Biochemist: The target is dynein light chain roadblock, from Euteleostomi: MAEVEDTLKRIHGYSGVIGTIVVNGEGIPIRTTLDNSTTVQYVGLLHQLTMKARSTVRDIDPQNDLTFLRIRSKKHEIMVAPDKEFLFIVIQSPSE

The starting minibinder is: SNDDVGVETIEIEITTSKGNKVVIVIVKSASKKKVKKKAKKIAKKRGFEILYQKIFKAKDGDLVLVAFLAKKSKKNLKIAKRIVNFKVDLLKNN

Predicted structure:
């Protein structure tokens, strides 16, 4: 929990951050700056995508691992970083 | 720019612990020329090659291009087709 708070403090120093979500190893959001309905929507979509990306990286090379996933659209940029059993999800305005 | 009118793009960037970086690009437009041009532009901007791509027609009539962008290597070539085909199947089923 202290590591999660330290990581969140660093993330909040990023310009353009709209929201942050932390998900535990069971897929449950344990921290969020967004309302519940929005949080559930993001987590449901991103958890499956992230797990598939992790397994694909490991299938290619078992000594490798996903460290970062960035989804960029015209409206938002979403960053997903696994750290231990947690997933850190950051939603921000597009950086151009 | 006029090239981006009617073009929706999602870029999915994956970074790994061994320093690999690959990008999956999804481009949607009514124009086949625009989806192909946008994918090439993104690949050039990132210094990557399009190792595999596939185009399909979405339910709303737009064309959707899915492309795997990475530095060319034997490892990346082996997986490019599998990843693009998997993503296309997911998009068609939604």
């Amino acid at each position: 929990m202290a590591e999660v708070e330290d990581t969140l403090k660093r993330i909040h120093g990023y310009s353009g951050v709209i929201g942050t979500i932390v998900v535990n190893g069971e897929g449950i959001p344990i921290r969020t700056t967004l309302d519940n309905s929005t949080t559930v929507q993001y987590v449901g979509l991103l958890h499956q995508l992230t797990m598939k990306a992790r397994s694909t990286v490991r299938d290619i090379d078992p000594q490798n691992d996903l460290t970062f996933l960035r989804i960029r659209s015209k409206k938002h940029e979403i960053m997903v970083a696994p750290d231990k059993e947690f997933l850190f999800i950051v939603i921000q305005s597009p950086s151009e | 720019s006029n090239d981006d009118v009617g073009v929706e793009t999602i870029e999915i960037e994956i970074t790994t612990s061994k320093g690999n970086k690959v990008v999956i690009v999804i481009v949607k437009s009514a124009s086949k020329k625009k989806v192909k041009k946008k994918a090439k532009k993104i690949a050039k901007k990132r210094g990557f090659e399009i190792l595999y791509q596939k185009i399909f027609k979405a339910k709303d009539g737009d064309l959707v291009l899915v492309a795997f962008l990475a530095k060319k290597s034997k490892k990346n070539l082996k997986i490019a087709k599998r990843i693009v085909n998997f993503k296309v199947d997911l998009l068609k089923n939604n």

Structural biologist: All the structures and binding outcomes here are computed, and none has been checked by experiment.

Biochemist: What does K18T do in the binder?

Structural biologist: Predicted binding is reduced. In the parent, this loop lysine forms a salt bridge with target D61, rests against Q63 and N64, and hydrogen-bonds to N64 through its backbone. The mutant cannot be placed reliably on the target, so it is unclear which contact matters. K18 stays.

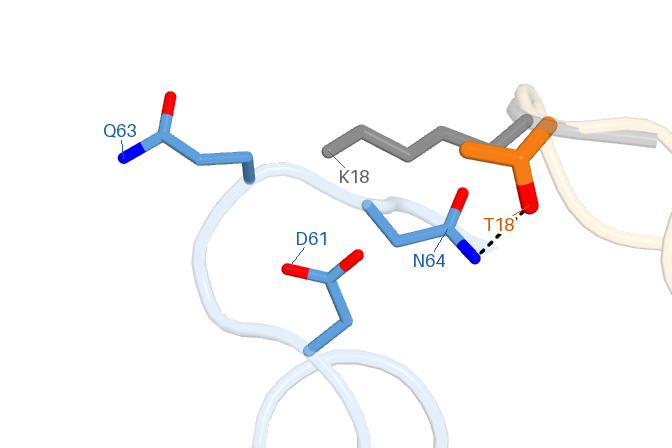
K18T beside target D61, Q63 and N64, with the old side chain gray, the new one orange and target residues blue. Only one of the repeated predictions is pictured each time, with dashes for its possible hydrogen bonds; the discussion ignores those that don't recur across predictions.

Biochemist: And I14E, in the binder's first strand?

Structural biologist: It sharply reduces predicted binding. I14 lies against target L66, and with glutamate no convincing complex emerges. Burying a charge against a hydrophobic surface is probably too costly, so we keep isoleucine.

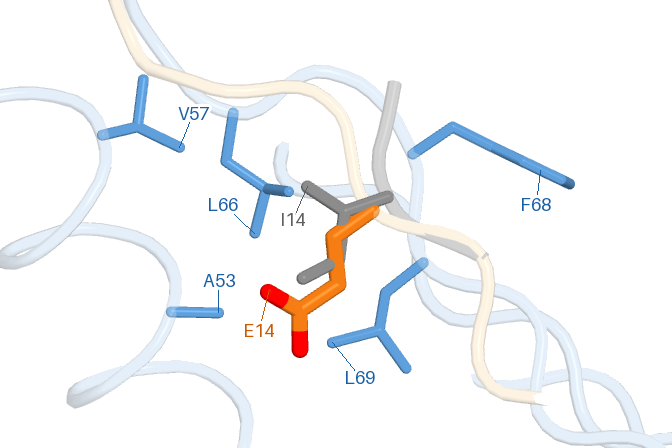
I14E laid onto the parent's pose, with target A53, V57, L66, F68 and L69.

Biochemist: What about I83L, in its second helix?

Structural biologist: Predicted binding is improved, and this becomes the parent. Isoleucine touches T56 on the target helix, whereas leucine reaches K52 and A53. Binder I12, I14 and K78 also gain contacts with target L49, L69 and I60, respectively, although binder E13 loses its salt bridge to target R70. Leucine branches farther from the backbone, which may let the helices fit together better.

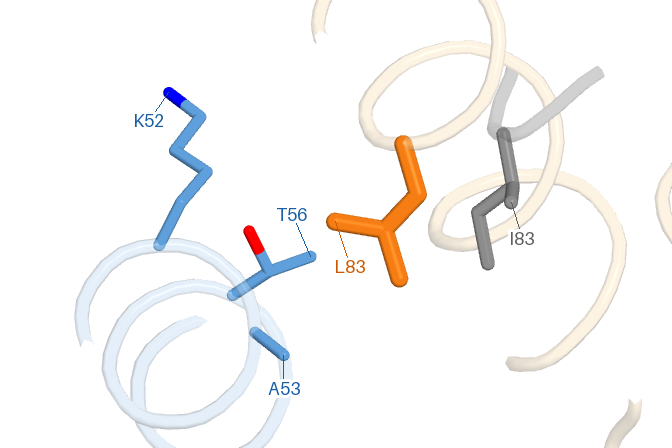
I83L with target K52, A53 and T56.

Biochemist: How does K18R fare?

Structural biologist: Predicted binding is essentially unchanged. Arginine, also long and positive, preserves the salt bridge to target D61 and the contacts with N64, while giving up Q63. The parent keeps lysine.

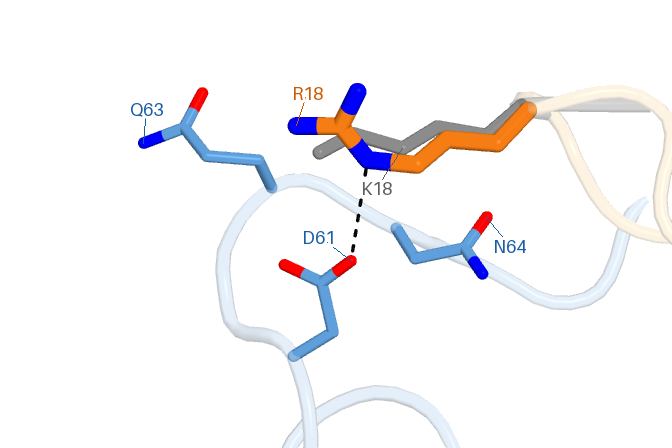
K18R with target D61, Q63 and N64.

Biochemist: What happens with E11V and I12E together?

Structural biologist: Predicted binding is greatly reduced, and both are dropped. In the parent's first strand, E11 pairs backbone to backbone with target R72, and I12 nestles among target L49, L69 and I71. The mutant has no dependable bound arrangement. A charge in that hydrophobic patch is the likelier cause, but neither change is tested alone.

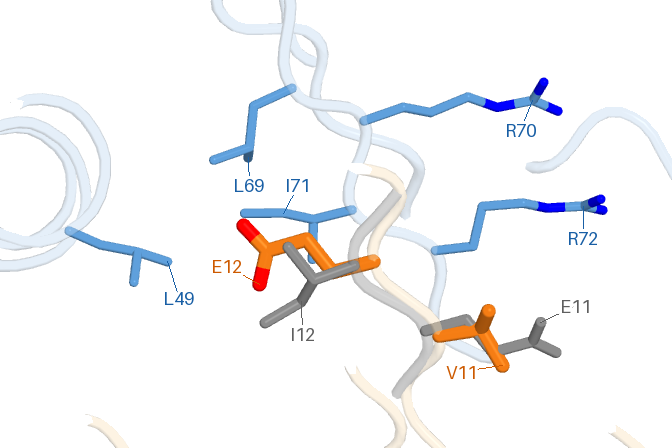
E11V and I12E laid onto the parent's pose, with target L49, L69, R70, I71 and R72.

Biochemist: And K75I, in the binder's second helix?

Structural biologist: That leaves predicted binding about the same. Isoleucine still touches target I60 but cannot form lysine's salt bridge to D61, suggesting the bridge is dispensable. Binder K18 picks up packing against D61, and binder K78 leaves I60. The change is not kept.

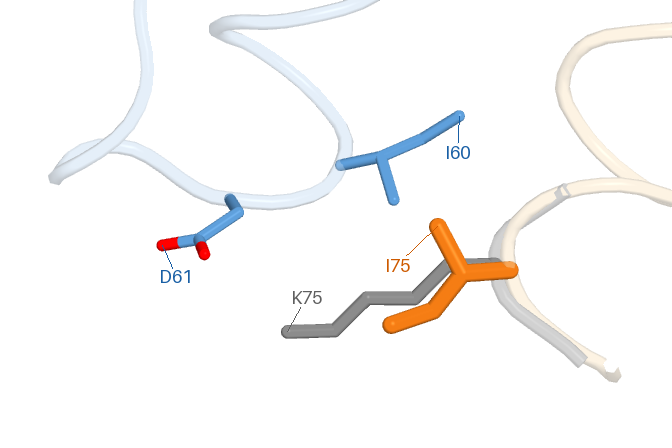
K75I with target I60 and D61.

Biochemist: What about T16S with K18H?

Structural biologist: There is a large reduction in predicted binding, so the parent stands. Its T16, on the first strand, touches target V57 and hydrogen-bonds to N64, while its K18 engages target D61, Q63 and N64. Serine lacks threonine's methyl group, and histidine is shorter than lysine and mostly neutral. Either could matter, and the mutant's modelled complex is too uncertain to say more.

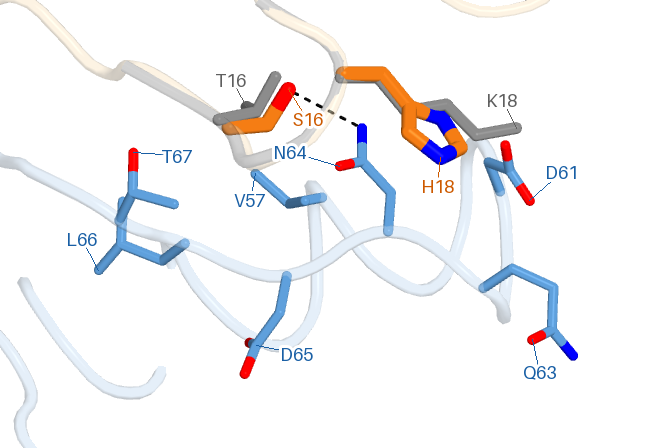
T16S and K18H with target V57, D61, Q63 and N64.

Biochemist: What does N20H do in the binder's second strand?

Structural biologist: Predicted binding holds level. Histidine takes over asparagine's hydrogen bond to target N64, so either polar side chain seems to serve. The salt bridge from binder E13 to target R70 returns without evident benefit, and N20 stays.

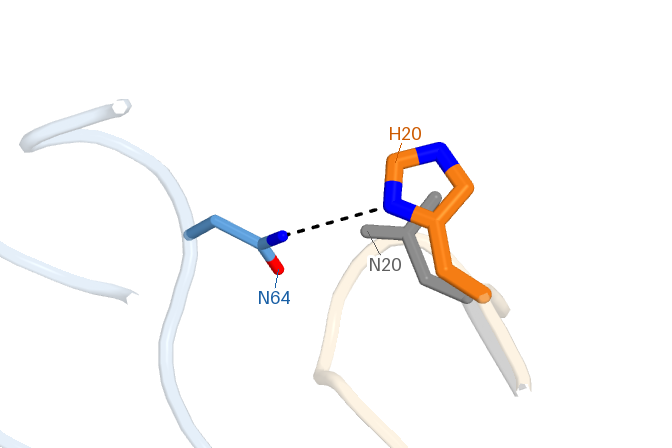
N20H with target N64.

Biochemist: And T16L together with I24L?

Structural biologist: Predicted binding is greatly improved, and both changes join I83L in the parent. L16 gives up threonine's hydrogen bond to target N64 and instead fits against V57, N64 and L66. On the binder's second strand, L24 reaches target L49, where isoleucine has no lasting contact. Fuller hydrophobic packing plausibly explains the gain, though this mutant cannot divide the credit.

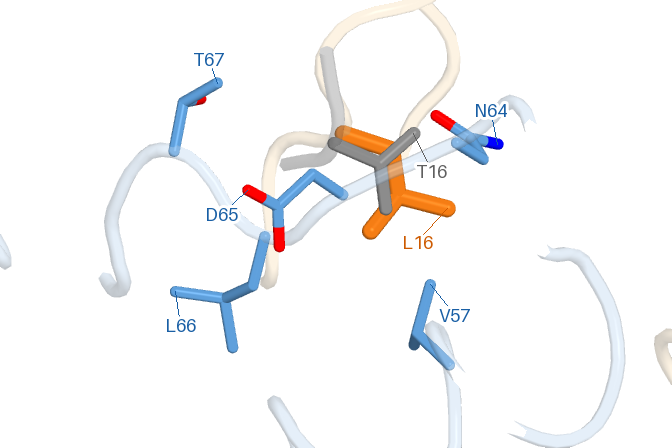
T16L with target V57, N64 and L66.

Biochemist: How about I12L with S17T?

Structural biologist: The pair reduces predicted binding and is set aside. L12 keeps target I71 but trades L69 for L49. In the binder's loop, T17 retains the hydrogen bonds involving backbone at target N64 and D65, but loses serine's side-chain bond to N64. Nearby, binder L16 loses target L66, and binder K18 loses Q63 and its backbone bond to N64. The extra methyl may disturb the loop, though I12L could contribute too.

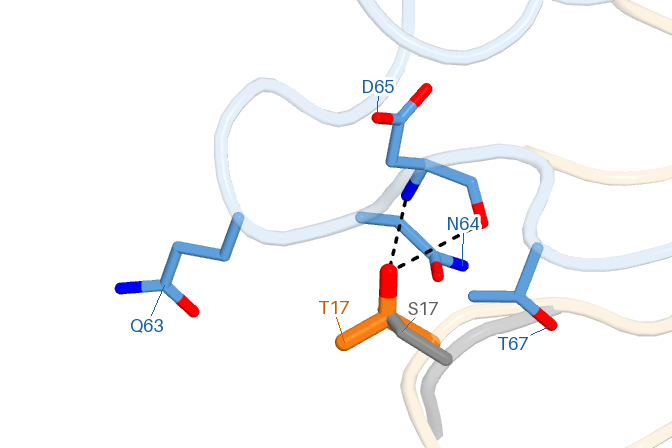
S17T with target Q63, N64, D65 and T67.

Biochemist: What comes of L16Y?

Structural biologist: Predicted binding is reduced. Tyrosine still meets target V57 and N64 but misses L66. Its bulky ring and polar tip probably suit this site less well, so leucine remains.

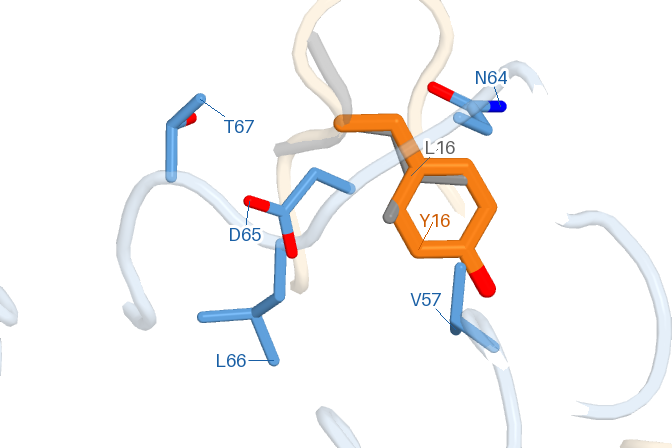
L16Y with target V57, N64 and L66.

Biochemist: And K18N with K75N?

Structural biologist: Predicted binding is much the same, and neither is adopted. N18 keeps the packing and backbone hydrogen bond to target N64, and N75 still touches target I60, while binder L16 slips off L66. The salt bridges to target D61 vanish, so they appear unnecessary in this parent. That also cautions against blaming the K18T result on charge alone.

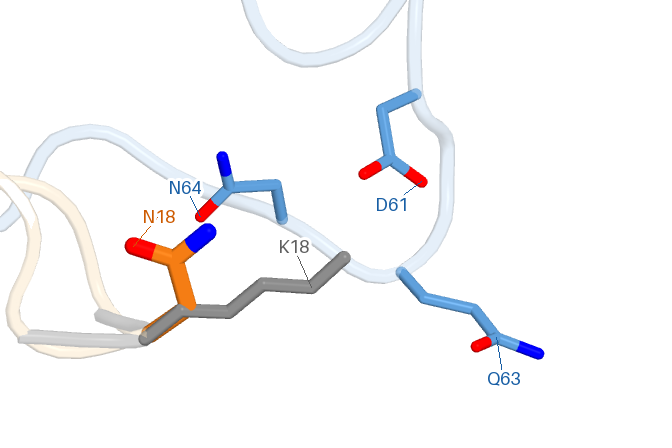
K18N with target D61, Q63 and N64.

Biochemist: What about K78I, on the binder's second helix?

Structural biologist: It leaves predicted binding effectively unchanged. Both side chains lean on target I60, suggesting that lysine's hydrocarbon stem already supplies the packing. K78 stays.

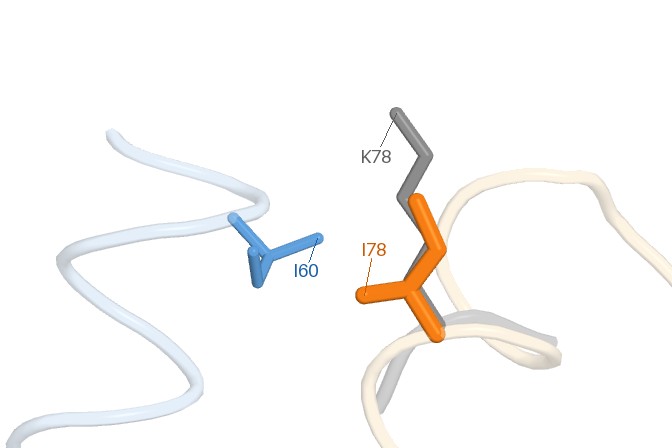
K78I with target I60.

Biochemist: How do L16T and R82F fare together?

Structural biologist: Predicted binding is strongly reduced, so neither is carried forward. T16 regains the hydrogen bond to target N64 but loses L66. On the binder's second helix, R82 lies across target T56 and I60 and forms a salt bridge with D59, whereas phenylalanine finds no stable partner. Binder S17, L24 and K75 also lose packing against target D65, L49 and D61, respectively. Both changes may contribute.

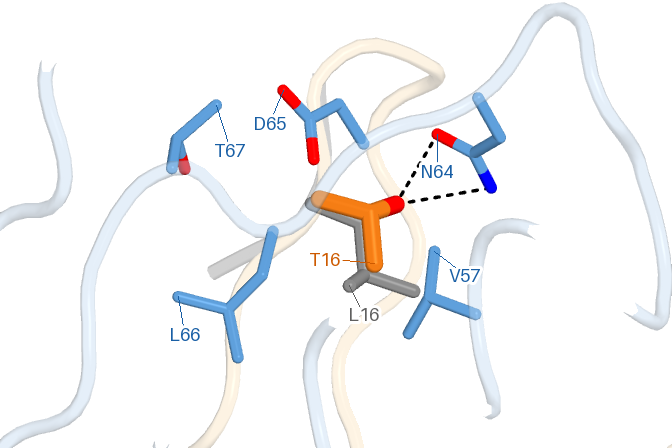
L16T with target V57, N64 and L66.

Biochemist: And K87M, also in the second helix?

Structural biologist: This improves predicted binding and enters the parent. Lysine makes no consistent contact, but methionine reaches target L49, and binder L90 now meets target L45. A flexible, uncharged side chain seems to suit this leucine-rich stretch, even though binder I12 loses target L69 and binder L24 loses L49.

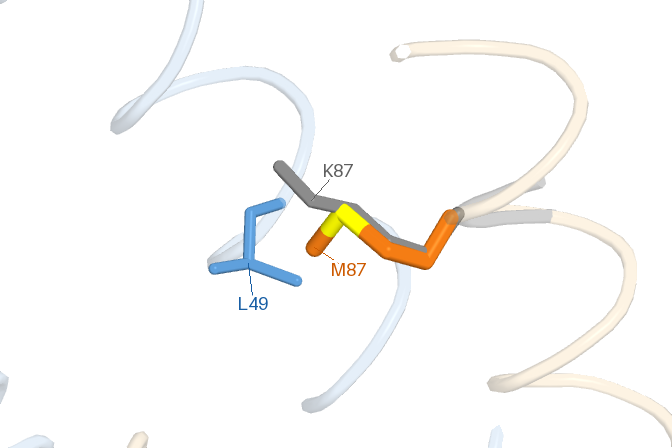
K87M with target L49.

Biochemist: What happens with L16E and K75Y?

Structural biologist: Predicted binding is reduced by a wide margin, and the parent is retained. E16 touches target V57 and N64 and adds hydrogen bonds to N64 and T67, but loses L66. Y75 keeps target I60 and loses D61. Neighbouring contacts shift both ways: for example, binder K18 gains a salt bridge to D61, while binder I14 loses L66. Since other replacements of K75 are tolerated, I suspect the charge beside target V57 and L66, though tyrosine is not tested alone.

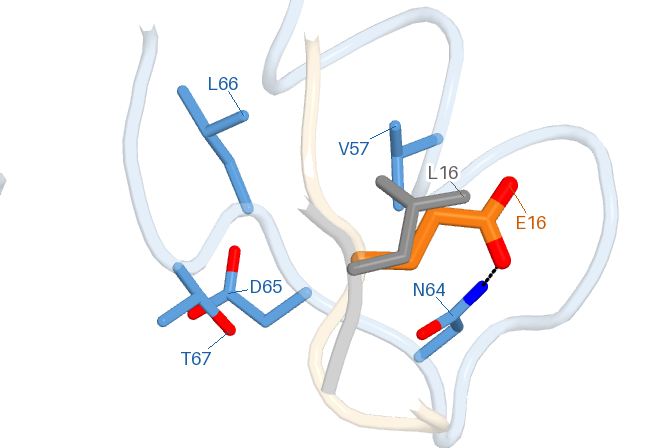
L16E with target V57, N64, L66 and T67.

Biochemist: Which design comes out best overall?

Structural biologist: The one carrying T16L, I24L, I83L and K87M, whose predicted binding is greatly improved over the start: SNDDVGVETIEIEITLSKGNKVVLVIVKSASKKKVKKKAKKIAKKRGFEILYQKIFKAKDGDLVLVAFLAKKSKKNLKIAKRLVNFMVDLLKNN

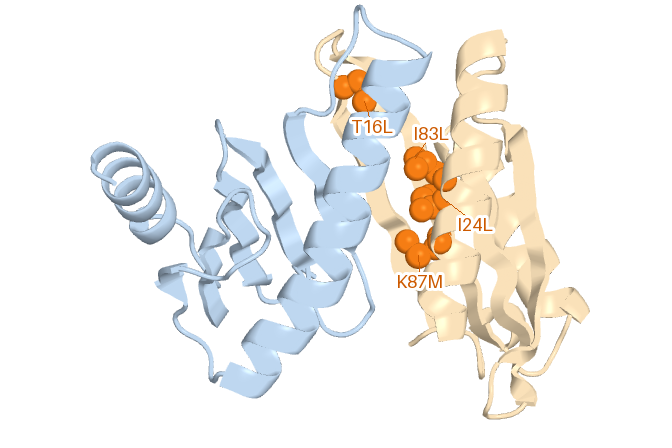
The final complex, with the target pale blue, the binder pale orange and side chains that differ from the start as orange spheres.

Biochemist: So what does this target want from a binder?

Structural biologist: The predictions favor a strand whose backbone, at binder positions 11, 13 and 15, pairs with the target strand from T67 to R72. Between and beside these, aliphatic I12, I14 and L16 cover target L49, V57, L66, L69 and I71. Leucine fares best among the residues tried at 16. Binder S17, K18 and N20 then supply hydrogen bonds around target N64 and D65.

They also favor a binder helix lying along the target helix, with hydrophobic I79, L83, F86, M87 and L90 spanning target I60 to L45, and binder R82 pairing with target D59. Binder positions 75 and 78 are more forgiving, and salt bridges to target D61 look optional. The models argue against negative charge at binder positions 12, 14 and 16, tyrosine at 16, threonine at 18, and trading hydrophobic packing for extra hydrogen bonds.